User: The target is small ribosomal subunit protein bS6 from Verrucomicrobiota.

Target sequence: MKRKYEGLIVLDTRGKEDTVDTIVSKIGRDMELEGARLEQIDHLGKRKFPYGSKKLTEGYFVNYIIEADTASLKMVEAKLRLSNEVHQQNFFRLEA

Starting nanobody, numbered sequentially: EVQLVESGGGLVQAGGSLRLSCVASGIDVDGALLAWYRQPPGNERDWVATIIERFTDYADSVKGRFTVSRDNAKNTLYLQMNSLEPEDTATYYCWDEENDIWGQGTLVTVSS

The two are predicted to dock like this:
């Protein structure tokens, strides 16, 4: 049974050759390849935040709205875990 | 003018609880990256918790004891602090990342 999810993805784009837009699109395609239906992408932009590291840390925040069943969501999460560009992923089920 | 105003601090015994509030004006807390920091007496300001959208994150020292949340209708950020320890004694500040604005702070004192 498919559900809607909000995926807040934090990208580490430092030193990457691809543009942010290219990385965001690639991640969206990866989600679709794993069986999610991509409904919306919202760029939240670069944000500074403390991670408890002594370095100042920022990342690029992107919010993906997807529809997926449980198996597909697990495959999406596994795919993103292998990505060099994805620093953090957080998926939340949306309710009507 | 963006403004953040903290309240809810006070004196509490170890093991107790407090809820801090941060009322925002000039920004919407909905969609904002907001954080709580604290400054213990004689020390630097330390990060406590962050919230953006549904995502929350916490310093290791407060995980499981503190909860950050927001009420968009009241344009207010909260920090629920449970199982307080004397080491939690500090002035607590809220911070808005986009505008780099801090509140004036609210003092929390935890007695043993």
């Amino acid at each position: 049974m498919k559900r809607k999810y909000e995926g807040l993805i934090v990208l580490d784009t430092r030193g990457k050759e691809d543009t942010v837009d290219t990385i965001v699109s690639k991640i969206g395609r990866d989600m679709e390849l794993e069986g999610a239906r991509l409904e919306q992408i919202d760029h939240l932009g670069k944000r500074k935040f403390p991670y408890g590291s002594k370095k100042l840390t920022e990342g690029y925040f992107v919010n993906y709205i997807i529809e997926a069943d449980t198996a597909s969501l697990k495959m999406v999460e596994a795919k993103l875990r292998l990505s060099n560009e994805v620093h953090q992923q957080n998926f939340f089920r949306l309710e009507a | 003018e963006v403004q953040l105003v903290e309240s809810g601090g006070g004196l509490v015994q170890a093991g107790g609880s407090l809820r801090l509030s941060c009322v925002a004006s000039g920004i919407d807390v909905d969609g904002a990256l907001l954080a709580w920091y604290r400054q213990p007496p004689g020390n630097e300001r330390d990060w406590v918790a962050t919230i953006i959208e549904r995502f929350t994150d916490y310093a290791d020292s407060v995980k499981g004891r503190f909860t950050v949340s927001r009420d968009n209708a009241k344009n207010t950020l909260y920090l629920q602090m449970n199982s307080l320890e004397p080491e939690d004694t500090a002035t607590y500040y809220c911070w808005d990342e986009e505008n780099d604005i801090w509140g004036q702070g609210t003092l929390v004192t935890v007695s043993s």

Expert: Every structure and binding outcome here comes from computation, not measurement.

User: Can the variant with E53L and E98D out-bind the starting nanobody?

Expert: Yes, it is predicted to, and it becomes the parent sequence. In the binder's CDR2, Glu53 lies against target Leu44 but also near the like charge of target Glu6. Leu53 removes that charge and contacts target Asn63. In CDR3, Asp98 only grazes target Arg47, as Glu98 does. Relief of repulsion is a plausible reason, though the two substitutions cannot be separated.

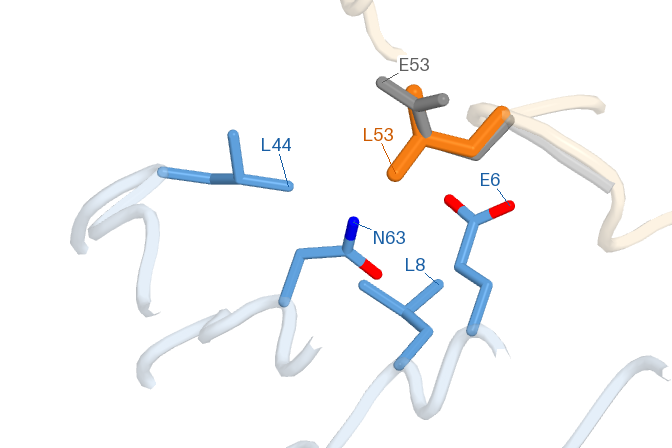
E53L near target Glu6, Leu8, Leu44 and Asn63, with the old side chain gray, the new one orange and target residues blue. Throughout, dashed lines are the polar contacts of just the one model drawn; the text follows the consensus of the predictions, so the two can differ.

User: Does adding V29I and F55R enhance binding?

Expert: Yes, it enhances predicted binding, and both carry forward. Position 29 in CDR1 makes no lasting target contact either way. In CDR2, Phe55 rests on target Asn90 and Phe92, while Arg55 lies along target Leu8, Phe49 and Phe92 and hydrogen-bonds to Gln88 and Asn90. Arginine's long stem and polar tip may suit this mixed surface, although its effect is not isolated.

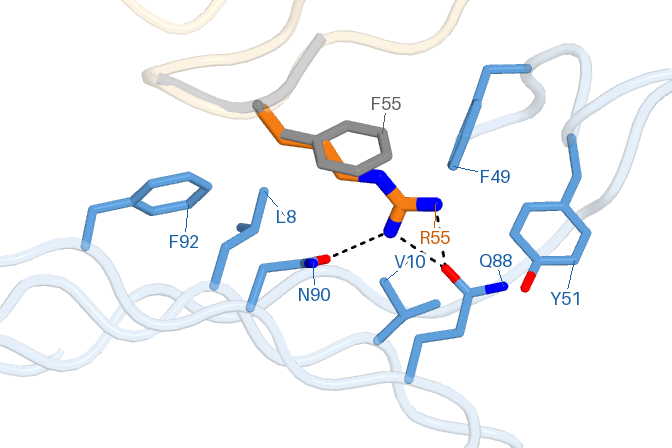
F55R among target Leu8, Phe49, Gln88, Asn90 and Phe92.

User: So if I introduce R55K and E97R, does binding go down?

Expert: Yes, predicted binding drops sharply, and the variant has no reliable placement on the target. In the parent sequence, CDR3's Glu97 forms a salt bridge with target Arg47 and a hydrogen bond to the backbone of target Lys48. Arg97 would bring positive charge to that positive patch, while Lys55 lacks arginine's broad hydrogen-bonding tip. Either could be responsible.

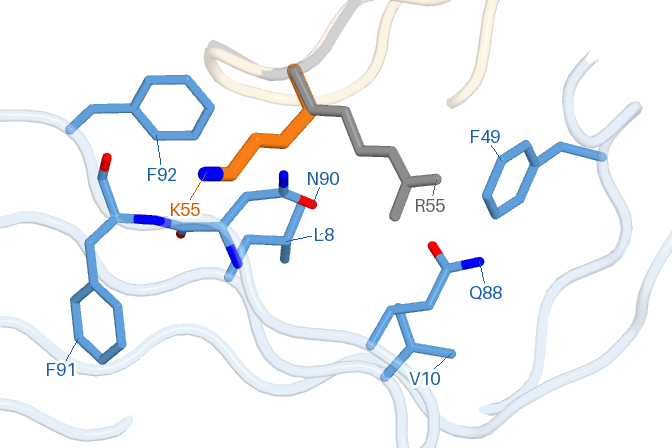
R55K laid onto the earlier design's pose, near target Leu8, Phe49, Gln88, Asn90 and Phe92.

User: Can the variant with L33D and R54I out-bind the parent sequence?

Expert: No, it falls far short in the prediction, with no trustworthy binding arrangement. CDR1's Leu33 normally touches target Phe49, a poor partner for aspartate. CDR2's Arg54 forms a salt bridge with target Glu6 and leans on target Phe92 and Leu94, and isoleucine cannot supply that bridge. Both substitutions may contribute.

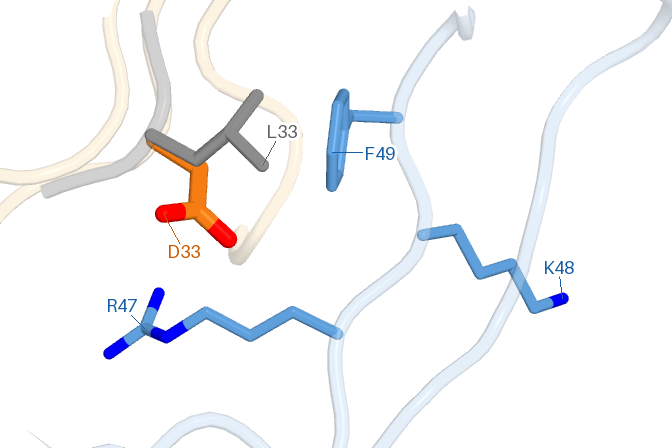
L33D laid onto the earlier design's pose, beside target Arg47, Lys48 and Phe49.

User: Does the G31K variant enhance binding?

Expert: Yes, modelled binding improves, and this is the new parent sequence. Gly31 in CDR1 only brushes target Arg47. Lys31 reaches across target Leu44 and forms a salt bridge with target Asp42, while binder Leu33 picks up contact with target Arg47. The gain probably comes from lysine's carbon chain covering the leucine as its charged end meets the acid.

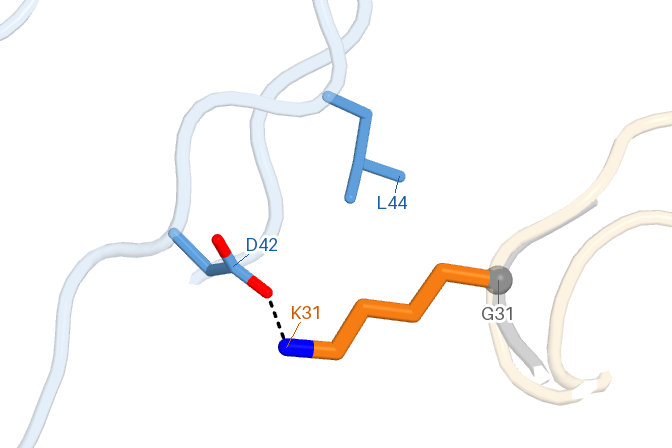
G31K beside target Asp42 and Leu44.

User: If I introduce L53V, does binding go down?

Expert: Yes, computed binding drops steeply. Binder Leu53 now touches target Glu6, Leu44 and Asn63, and the shorter valine keeps only Glu6. Binder Arg54 also loses its close fit against Glu6. New contacts elsewhere, including a salt bridge from binder Glu44 to target Lys54, do not compensate. Valine seems too short for this site.

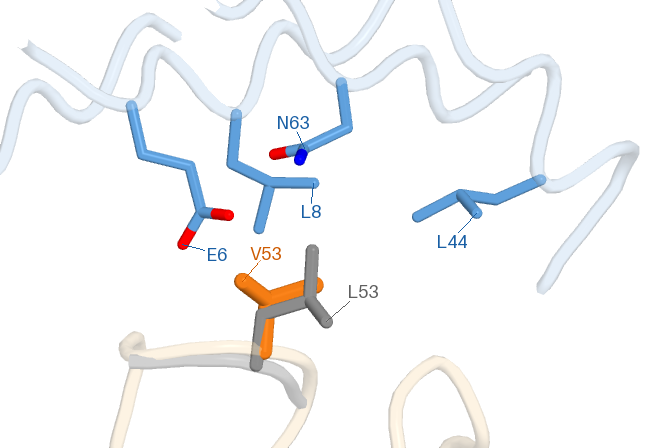
L53V near target Glu6, Leu8, Leu44 and Asn63.

User: Can the variant with L53H and R55K out-bind the parent sequence?

Expert: No, it is predicted to fall well short, and its position on the target is uncertain. Histidine would put a polar ring where binder Leu53 meets target Leu44. Lysine may not reproduce binder Arg55's hydrogen bond to target Gln88. R55K has now appeared in two much weaker predictions, but never alone.

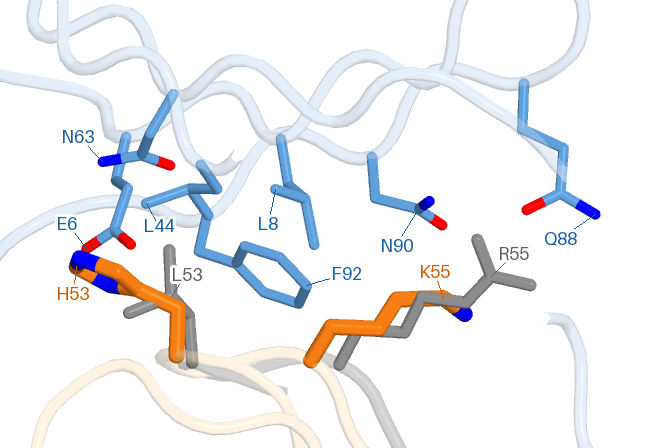
L53H and R55K with target Glu6, Leu8, Leu44, Asn63, Gln88, Asn90 and Phe92.

User: Does the R54M variant enhance binding?

Expert: No, it greatly reduces predicted binding. Binder Met54 still touches target Glu6 and Phe92, but the salt bridge to Glu6 and the contact with target Leu94 are gone. Methionine is long and flexible like arginine, so this single substitution suggests that the charged tip matters greatly.

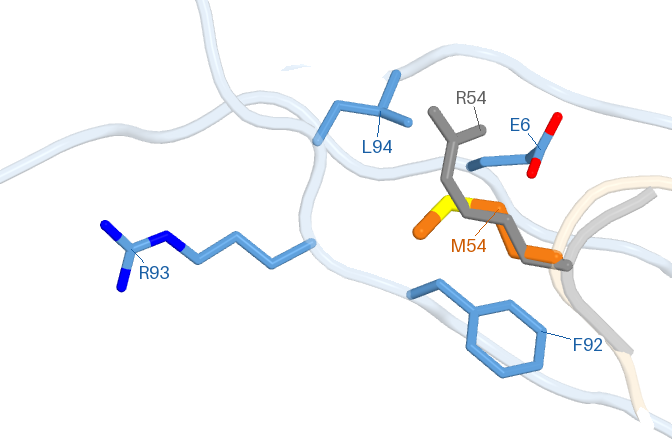
R54M near target Glu6, Phe92, Arg93 and Leu94.

User: If I combine L53V with D98Y, does binding go down?

Expert: Yes, it is expected to drop heavily, and no dependable complex emerges. Valine alone already gives up binder Leu53's contacts with target Leu44 and Asn63. Replacing binder Asp98, at the fringe of target Arg47, with a bulky tyrosine brings no rescue, and its own effect is unclear.

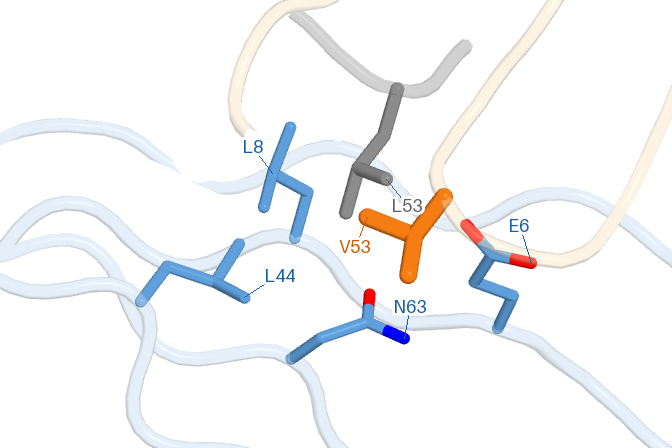
L53V beside target Glu6, Leu8, Leu44 and Asn63.

User: Can the variant with K31V and E97D out-bind the parent sequence?

Expert: No, the prediction puts it far behind, without a convincing docked structure. Binder Val31 cannot make lysine's salt bridge to target Asp42. Binder Asp97 keeps the negative charge but has less reach toward target Arg47. Weakening both charge pairs at once may explain the result.

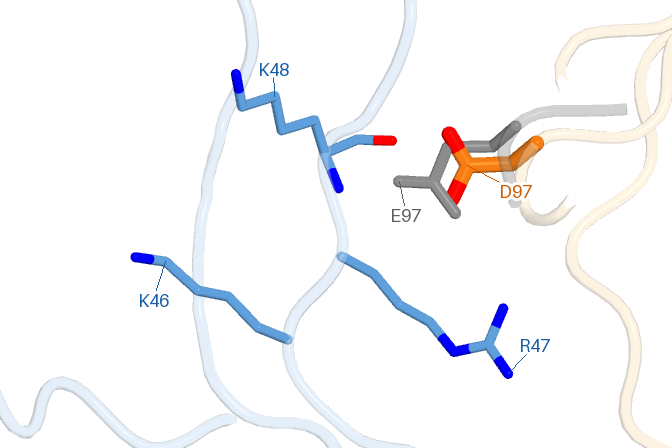
E97D near target Lys46, Arg47 and Lys48.

User: Do K31R and R55V together enhance binding?

Expert: No, they reduce modelled binding substantially. Binder Arg31 keeps the salt bridge to target Asp42 but loses contact with Leu44. Binder Val55 touches target Leu8, Asn90 and Phe92, but gives up Phe49 and the hydrogen bond to Gln88. Binder Arg54 also fits less closely against target Glu6 and Leu94. Neither substitution can be singled out.

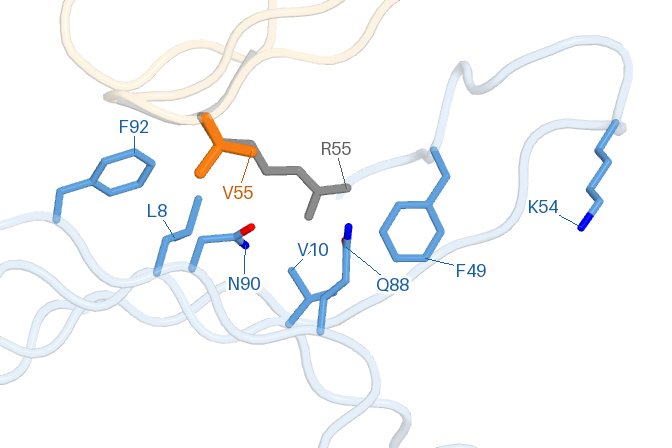
R55V near target Leu8, Phe49, Gln88, Asn90 and Phe92.

User: So if I introduce L53F and D57E, does binding go down?

Expert: Yes, predicted binding falls a long way. Binder Phe53 retains leucine's contacts with target Glu6, Leu44 and Asn63 and adds Leu8, but binder Arg54 loses its snug contact with Glu6. Position 57 in CDR2 has no persistent target contact with either acid. The larger ring may disturb its neighbour, although a cost from D57E cannot be excluded.

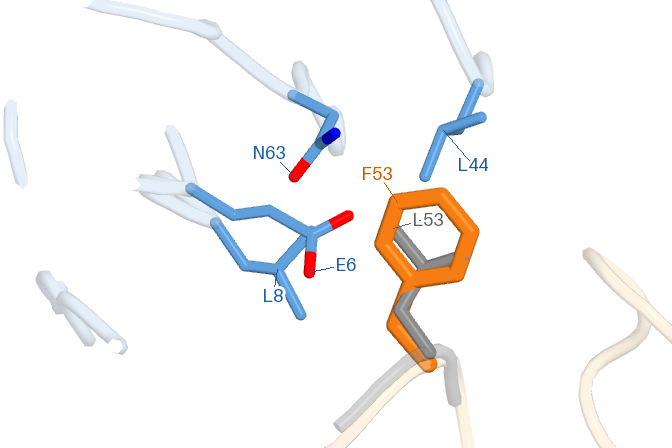
L53F among target Glu6, Leu8, Leu44 and Asn63.

User: Can the variant with E97D alone out-bind the parent sequence?

Expert: No, it falls short in the prediction. Binder Asp97 still touches target Arg47 and Lys48 and keeps the hydrogen bond to the Lys48 backbone, but loses the salt bridge to Arg47. Binder Asp98 takes over that pairing without making up the difference. Glutamate's extra carbon apparently places the charge better.

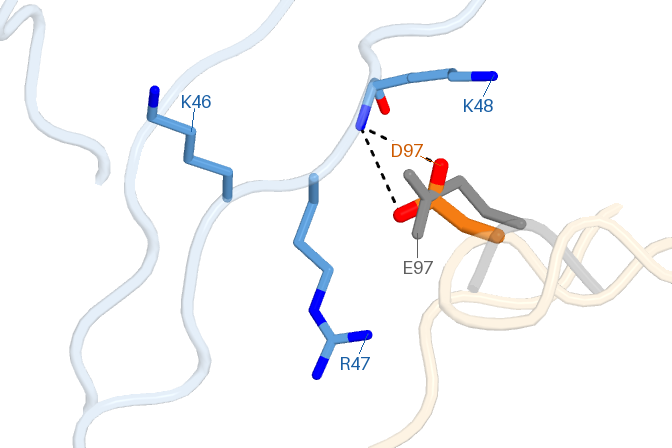
E97D beside target Lys46, Arg47 and Lys48.

User: Does the variant with R54W and E97Q enhance binding?

Expert: No, it reduces computed binding by a wide margin. Binder Trp54 spreads over target Glu6, Leu8, Asn90, Phe91 and Phe92, but cannot form the salt bridge to Glu6. Binder Gln97 keeps the hydrogen bond to the target's Lys48 backbone but loses the bridge to Arg47. Broader contact does not appear to replace these charge pairs.

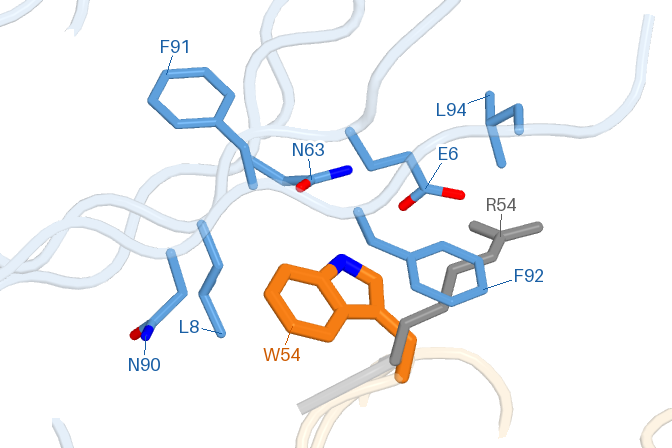
R54W among target Glu6, Leu8, Asn90, Phe91 and Phe92.

User: If I introduce R55S and D98S, does binding go down?

Expert: Yes, it is predicted to drop sharply. Binder Ser55 hydrogen-bonds to target Asn90 but no longer reaches Leu8, Phe49, Gln88 or Phe92, and binder Leu33 and Arg54 lose contacts too. Binder Ser98 skims target Arg47 much as aspartate does. The lost reach at 55 is the likelier cause, though it is not isolated.

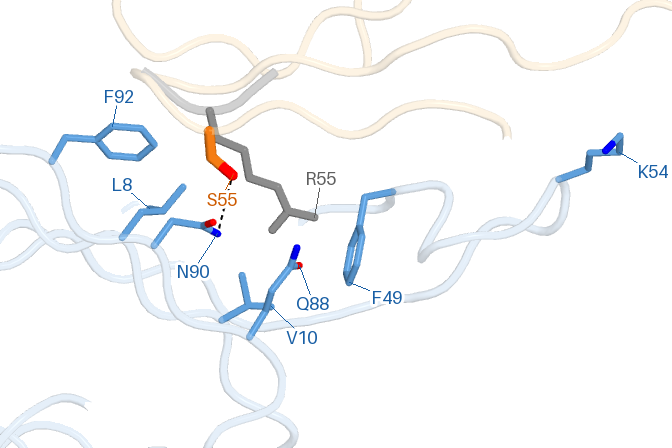
R55S near target Leu8, Phe49, Gln88, Asn90 and Phe92.

User: Can the K31Y variant out-bind the parent sequence?

Expert: No, it is modelled as far weaker, with no credible placement. Tyrosine cannot make binder Lys31's salt bridge to target Asp42. Yet the earlier designs with Gly31 dock without that bridge, so the bulky ring may also fit poorly beside target Leu44.

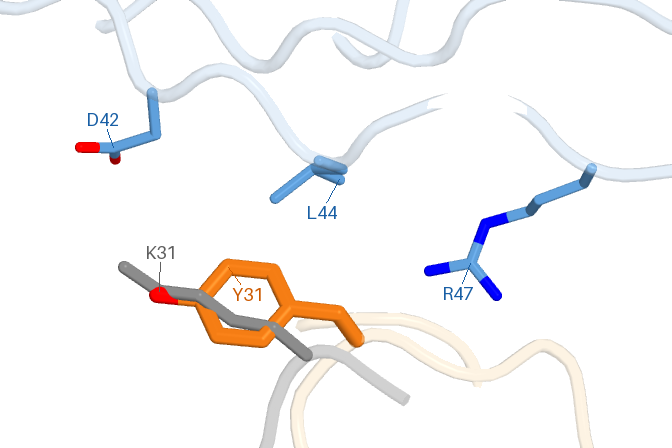
K31Y near target Asp42, Leu44 and Arg47.

User: Does the L53I variant enhance binding?

Expert: No, it reduces predicted binding, though less than valine does. Binder Ile53 touches the same target residues as leucine, Glu6, Leu44 and Asn63, and binder Asp98 even gains a salt bridge to target Arg47. The contacts do not explain the decline. Branching next to the backbone, which isoleucine shares with valine, may be unfavorable here.

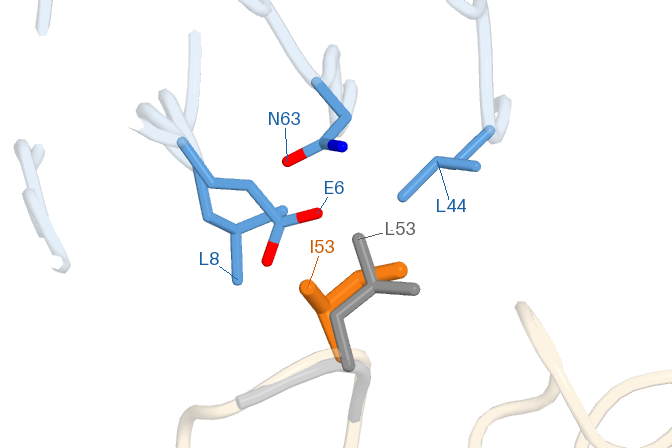
L53I beside target Glu6, Leu8, Leu44 and Asn63.

User: Which design comes out best, and what does this target want from a binder?

Expert: The best carries V29I, G31K, E53L, F55R and E98D. It is predicted to bind far better than the starting nanobody, with moderate confidence in the modelled interface.

Final sequence: EVQLVESGGGLVQAGGSLRLSCVASGIDIDKALLAWYRQPPGNERDWVATIILRRTDYADSVKGRFTVSRDNAKNTLYLQMNSLEPEDTATYYCWDEDNDIWGQGTLVTVSS

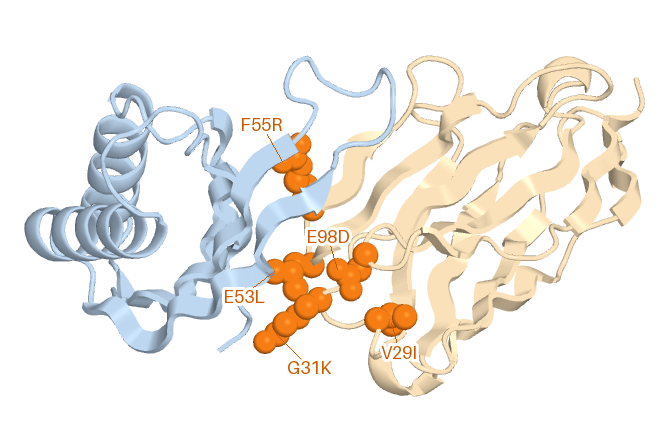
The whole final complex, with the target pale blue, the binder pale orange and side chains that differ from the start as orange spheres.

The predictions favor long charged side chains that meet opposite charges on the target: binder Lys31 with target Asp42, binder Arg54 with target Glu6, and binder Glu97 with target Arg47. Single substitutions support each of these choices. At binder position 53 they favor leucine, against target Glu6, Leu44 and Asn63. They also favor binder Arg55, spanning target Leu8, Phe49 and Phe92 and hydrogen-bonding to Gln88, though that evidence comes only from paired substitutions.

Binder Leu33, Ile52 and framework Trp47 supply further nonpolar contact, while positions 29, 57 and 98 contribute little directly. The predictions argue against neutralizing Arg54, shortening Glu97, placing tyrosine at 31, or using valine or isoleucine at 53. Less certainly, they also disfavor an acid or a ring at 53 and a short side chain at 55.